The target is the antitoxin Xre/MbcA/ParS-like toxin-binding domain-containing protein from Shewanella pneumatophori.

Target sequence: MKNPLCSKAVNIDGKLMIEIPGSVIERLAISPGDFVEFGNAKSVTLWKSENIEIPAEVFEQLALIFKTDEYVFHWLNSKRKTLLGKTPAQILLEPDGKEQVLGLINRINRGDFS

Starting nanobody, numbered sequentially: QVQLVESGGGSVQPGGSLRLSCVVSGYTDNVAIVGWFRQVPGKGLEWVSGIKLARSIAYYADSVKGRFTISQDNAKNTVYLQMNSLKPEDTAMYYCAALAYDLDSGEFSSYWGKGTQVTVSS

Folding the sequences together gives this model.
Amino acid sequence: MKNPLCSKAVNIDGKLMIEIPGSVIERLAISPGDFVEFGNAKSVTLWKSENIEIPAEVFEQLALIFKTDEYVFHWLNSKRKTLLGKTPAQILLEPDGKEQVLGLINRINRGDFS
Amino acid sequence: QVQLVESGGGSVQPGGSLRLSCVVSGYTDNVAIVGWFRQVPGKGLEWVSGIKLARSIAYYADSVKGRFTISQDNAKNTVYLQMNSLKPEDTAMYYCAALAYDLDSGEFSSYWGKGTQVTVSS
């Protein structure tokens, strides 16, 4: 009898992978392309993430400015008047989103103190 | 609140050197960038140099690259601008400024010093 809430960990190309059980997919409404977050408590909880995949270059540039990842993600998820109430993370979904966000970071680096 | 005090300005001959200091005080944990700006009377404010404090990443305007060096001393909460090979066109009031990130608003706030005069003349 197979446990419907159980998934075997397998090694794929040097990474340990698990398949999300079908019942969990339905319960969390996960679709291909969605993000899933893992809790950092002793018991690990999963939930569907509202977070957008952050381009490596964007994260790297923000990590040069902010001392902690908490500040990086706080900035990415804060609404901006200059973005008409959108967040930088939401801008990343737009066709030129990466370049727009890198442009914002460049303005910070150049000391846009206005 | 962040406060900035510049010092080290003065008069030098062309080719000379000066080191400016900017002491940063107050709630400094969320200061991300300190920059130097300069203003010549009758002209707008010109960005000179900046430093990203988290990793000490320095960057410069093209007009000062190779002559100016920005650095920090975390123990003294001080940012320095070493200015070498000074030219008459470097004559200006020099201001340090800080960008501090506010977790409550998600915005950067700017803080400015009162400036220190640099005069390069023969």

Every structure and outcome here was computed, and no affinity was measured.

The first mutant combined Y101K, L103Y and S110V in the binder's CDR3. Y101 had nestled against target F66, H74 and W75, hydrogen bonding to H74 and the W75 backbone. L103 had met target Y71 and H74, and S110 had hydrogen bonded to the backbone of target F113. The variant lost predicted affinity. The binder shifted, K101 reached only target Y71, Y103 made no lasting contact, and V110 lacked the serine's bond. Lysine was probably a poor substitute for a ring among aromatic neighbours.

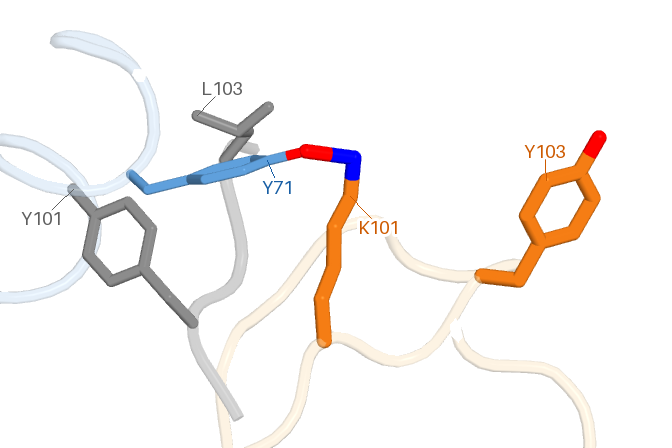
Y101K and L103Y near target Y71, with the old binder laid onto the new pose, old side chains gray, new ones orange and target residues blue. Here and below, any dashes link polar atoms that lie close in one sampled model; only those that persist from model to model count as bonds in the text.

Next came Y59S in CDR2, where the tyrosine had hydrogen bonded to the backbone of target N109, along with L103P and S110R. Predicted binding was about unchanged, and the starting design remained the current lead. S59 let go of the target, P103 kept leucine's backbone bond to target H74, and R110 rested against target F113 without bonding. The Y59 and S110 hydrogen bonds therefore looked dispensable here.

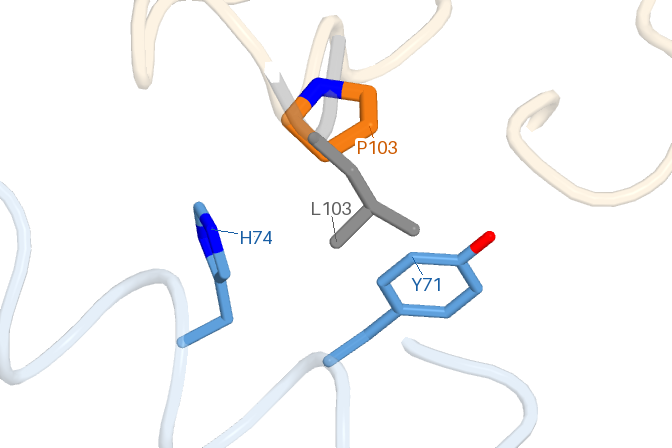
L103P beside target Y71 and H74.

R55Y replaced a CDR2 arginine lying against target L64, and came with Y59V and Y101F. This mutant was expected to bind less tightly. It could not be placed reliably, so its contacts explained nothing, though phenylalanine lacks the hydroxyl available to Y101 for hydrogen bonding.

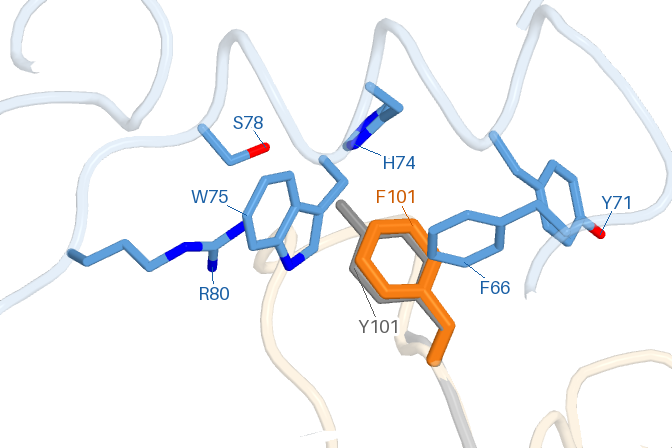
Y101F with target F66, Y71, H74, W75, S78 and R80.

A98V, G106Q and S110L all fell in CDR3, where A98 had grazed target F113 and the G106 backbone had bonded to target R80. In the model, the binder appeared to hold less tightly. Q106 kept that bond and added one to target S78, but L110 lost its bond to target F113, and binder K52 and Y59 gave up contacts. The new bond evidently did not ensure a better overall fit.

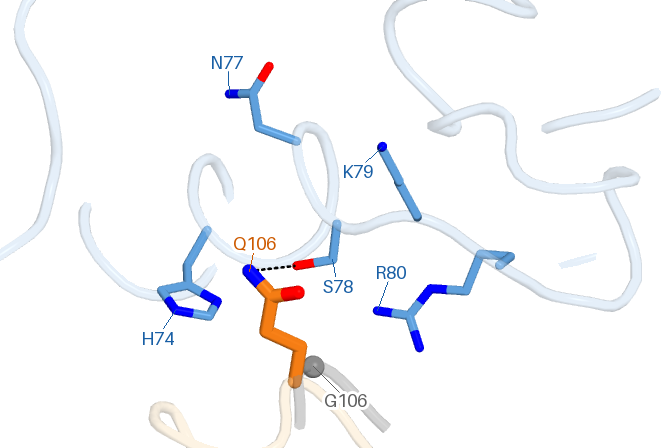
G106Q near target H74, S78 and R80.

Y101D, F108V and S110W followed. Binder F108 had lain against the hydrophobic F66 and I108 of the target. The prediction pointed to a loss of affinity. The binder shifted, D101 traded its usual partners for target Y71 and a salt bridge to target R80, and V108 no longer reached target F66. Charge pairing apparently could not replace the lost aromatic packing.

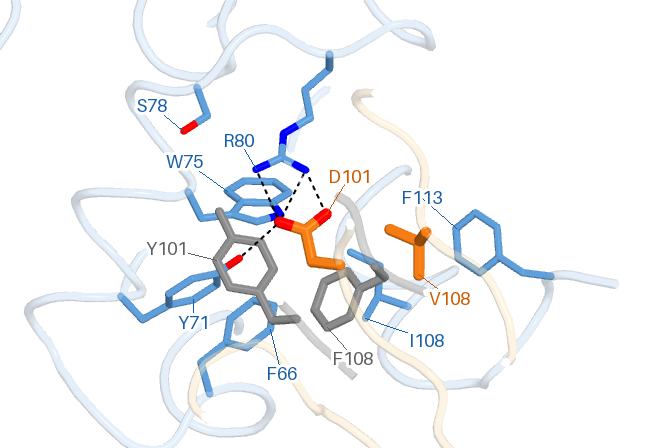
Y101D and F108V amid target F66, Y71, W75, R80, I108 and F113.

The next mutant carried N30Y and I33M in CDR1, and D102E in CDR3. N30 had only brushed target Y71, I33 had touched target I108, and D102 had no regular partner. The result was a stronger predicted binder, which became the current lead. Y30 settled against target F66, K67 and Y71 and hydrogen bonded to the backbone of target I65 and K67. M33 spanned target I108 and N109, while E102 stayed unengaged. The longer CDR1 side chains probably filled unused space, though neither was tested alone.

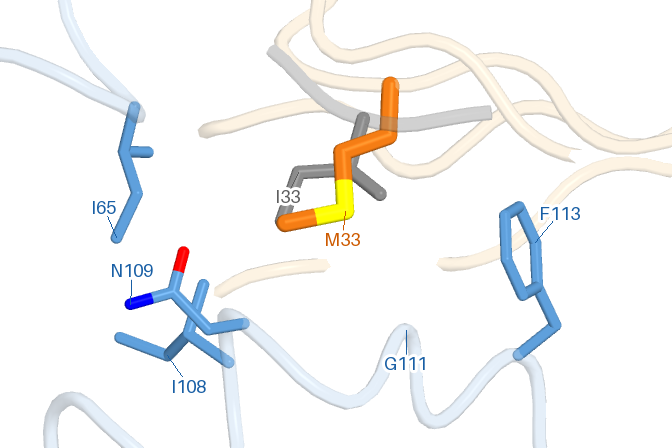
I33M with target I65, I108, N109, G111 and F113.

On this new background, V34S and G35A altered CDR1 residues that skimmed target F113, and G106F altered the glycine bonded to target R80. Predicted affinity fell. A35 met target F113 and F106 met target H74 and S78, but binder Y101 lost its bond to the target W75 backbone. As with glutamine, bulk at 106 may have been hard to accommodate.

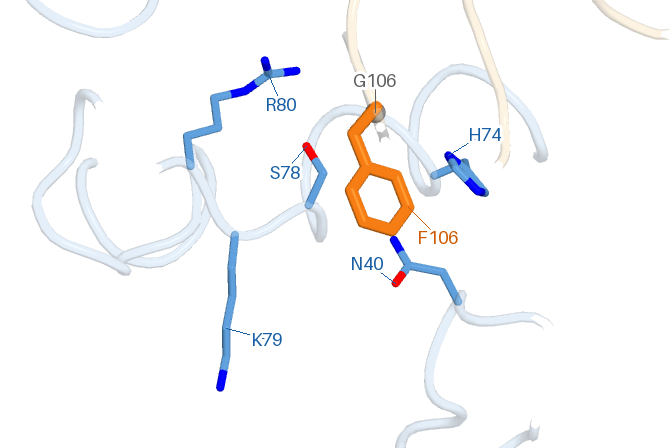
G106F near target H74, S78, K79 and R80.

Y30D and M33I shortened the residues facing target I65 through Y71 and target I108 and N109, while S105T changed a CDR3 serine on the fringe of target K79. Modelled binding was impaired relative to the current lead. D30 managed only a hydrogen bond to target Y71, I33 fell short of target N109, and T105 had no consistent partner. Lost reach in CDR1 was the likely cost.

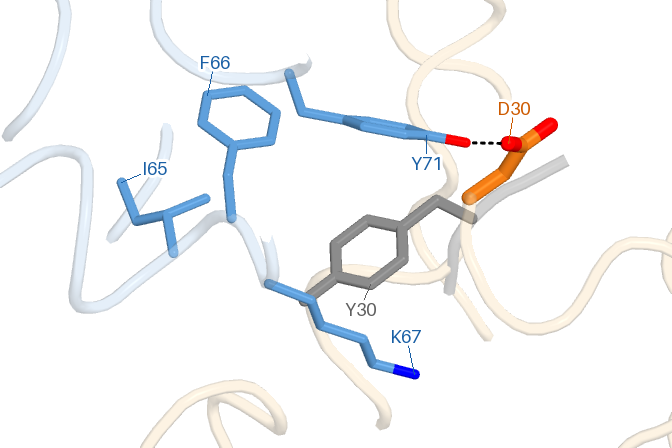
Y30D with target I65, F66, K67 and Y71.

Y30R, A54G and F108M replaced residues that all touched target F66, with CDR2's A54 also meeting target K67. The mutant was expected to bind far less tightly. R30 touched only target Y71, G54 lost its contacts, and M108 kept target F66 and I108 but lost I65. Stripping contacts from several sides of one hydrophobic patch probably compounded the damage.

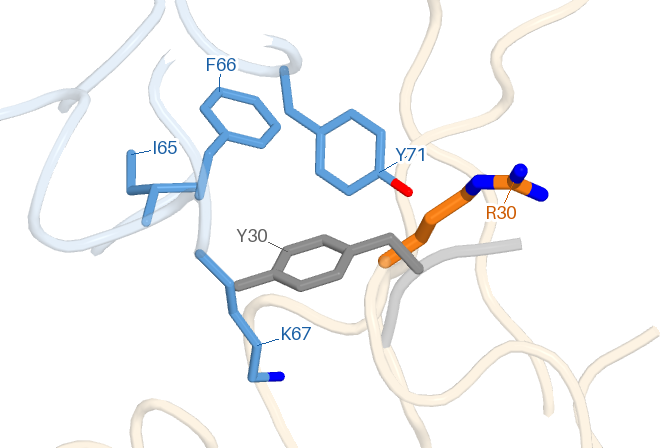
Y30R with target I65, F66, K67 and Y71.

Y30N restored the original asparagine, alongside A54V and L99A, the latter shortening a CDR3 leucine that touched target F113. The computed binding appeared weaker. V54 added target L64 and A99 still touched target F113, but N30 met only target Y71, and binder A97 and S110 lost their holds on target F113. Both regions had seemingly loosened.

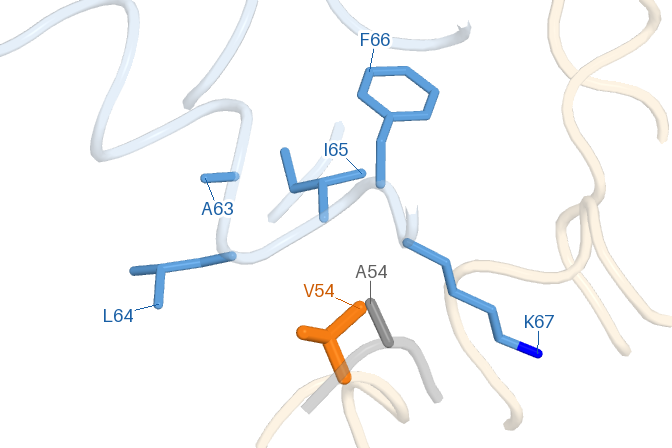
A54V beside target A63 through K67.

Y30N was then combined with A32D and K52F. In CDR1, A32 had grazed target I65, and in CDR2, K52 had hydrogen bonded to target N109. The model indicated an affinity loss. The pose moved, with N30 and D32 making only glancing contact. F52 lay against target I65, I108 and N109 without bonding, and binder M33 lost target I108 and N109. The ring may have crowded out the methionine.

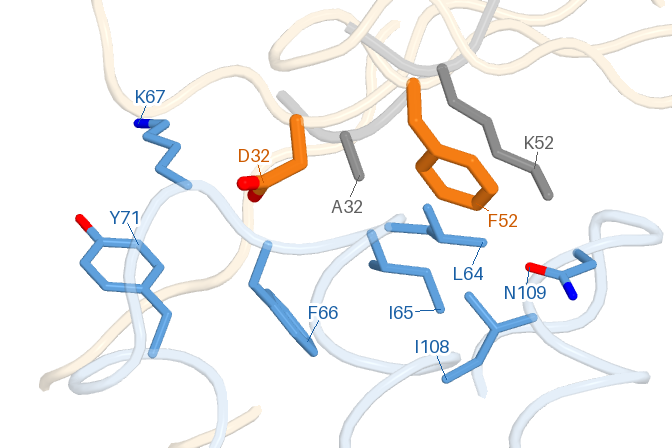
K52F and A32D among target L64 through K67, Y71, I108 and N109.

T28I changed a CDR1 residue with no regular partner, and came with A98V and S105T, at the margins of target F113 and K79. The binder ended up stronger in the prediction and became the current lead. All three residues stayed peripheral, although the binder's D29 backbone gained a bond to target Y71 and R55 regained target L64. Direct contacts did not explain the gain, but these β-branched side chains may have steadied the loops. A98V and S105T had also appeared in weaker mutants, so neither guaranteed improvement.

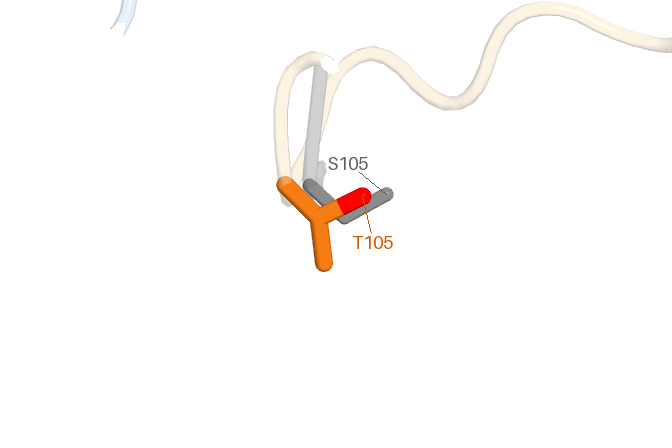
S105T, with no target residue close enough to draw.

Y30W, K52Q and Y101R replaced residues hydrogen bonded, respectively, to target I65 and K67, to target N109, and to target H74 and W75. The variant suffered a large predicted loss of affinity. No trustworthy pose emerged, leaving the cause uncertain, but disturbing several anchors at once was a plausible one.

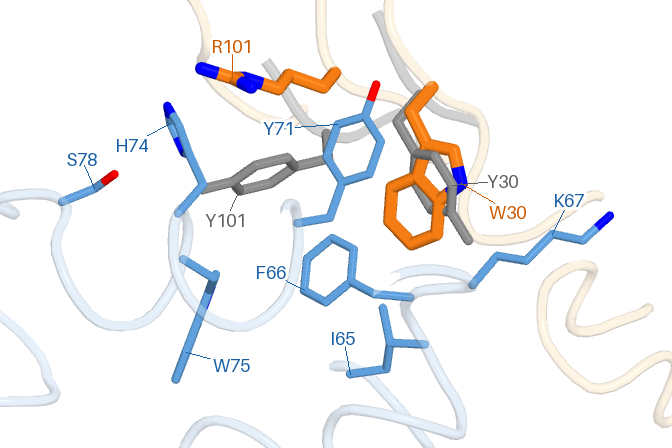
Y101R and Y30W near target F66, K67, Y71, H74 and W75, with the variant laid onto the earlier design's pose.

G35Y, I57T and S110K came next. G35 had skimmed target F113, CDR2's I57 had skimmed target L64, and S110 had bonded to the target F113 backbone. Predicted binding was impaired. Y35 made only faint contacts, T57 made no lasting ones, and K110 bonded to the target G111 backbone instead. Binder A97 lost target F113, suggesting that the added bulk had disturbed the seating of that ring.

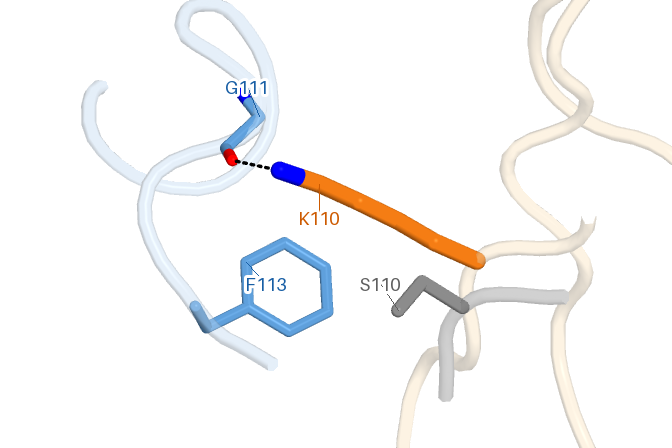
S110K beside target G111 and F113.

A32V and T105W enlarged residues at the edges of target I65 and K79, while F108I replaced the ring spanning target I65, F66 and I108. This mutant was expected to bind much less tightly. V32 engaged target I65 and W105 stayed marginal, but I108 in the binder kept only the target's I108, and binder M33 lost target I108 and N109. Like valine and methionine, isoleucine seemed unable to cover the whole patch.

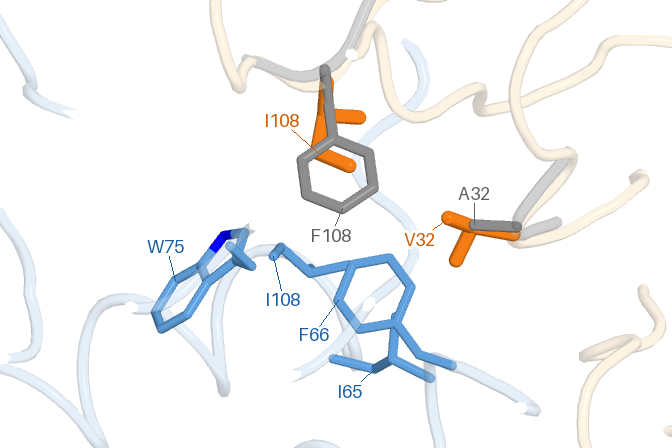
F108I and A32V with target I65, F66, W75 and I108.

M33I, A97M and Y101M changed residues touching, in turn, target I108, N109 and G111, target F113, and the target's aromatic cluster around W75. Modelled binding appeared far weaker. I33 retained only target I108, and both M97 and the binder's framework F37 lost target F113. M101 touched target F66 and W75 but made no hydrogen bonds, suggesting that hydrophobicity alone was not enough there.

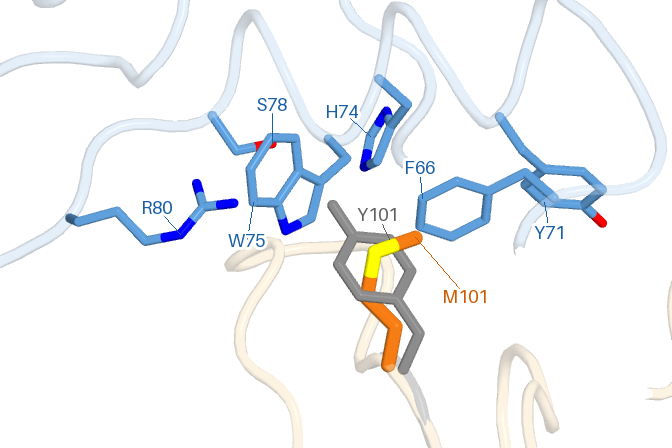
Y101M with target F66, Y71, H74, W75, S78 and R80.

The best design carried N30Y, I33M and D102E together with T28I, A98V and S105T. It was predicted to bind far better than the starting nanobody, with moderate confidence in the modelled interface.

Final sequence: QVQLVESGGGSVQPGGSLRLSCVVSGYIDYVAMVGWFRQVPGKGLEWVSGIKLARSIAYYADSVKGRFTISQDNAKNTVYLQMNSLKPEDTAMYYCAVLAYELDTGEFSSYWGKGTQVTVSS

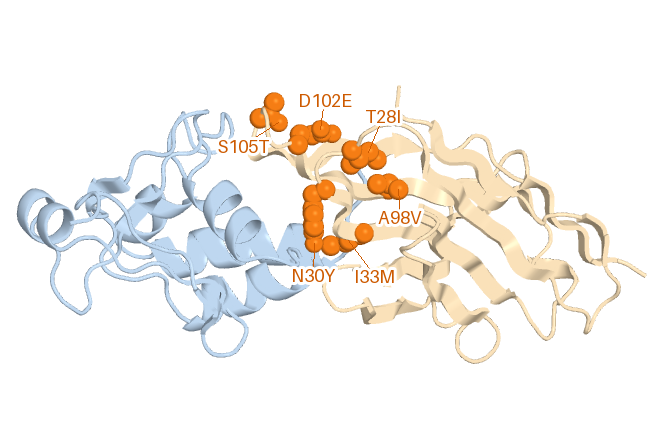
The final complex, with the target pale blue, the binder pale orange and side chains that differ from the start as orange spheres.

Against this target, the predictions favored aromatic side chains around its F66. Tyrosines at binder positions 30 and 101 combined ring packing with hydrogen bonds, and phenylalanine at 108 bridged target I65, F66 and I108. Every mutant that replaced Y30, Y101 or F108 fared worse, although each carried other substitutions too. Target N109 was best served by a long, flexible methionine at binder 33 and a hydrogen-bonding lysine at 52, while target F113 sat against binder F37, A97 and L99. Binder 103 tolerated proline, which kept the backbone bond to target H74, and Y59 looked expendable.

The predictions argued against charged or smaller replacements for the aromatic anchors, and against bulk at binder 35, 97 or 106. They favored keeping those anchors intact, with only modest changes around the rim.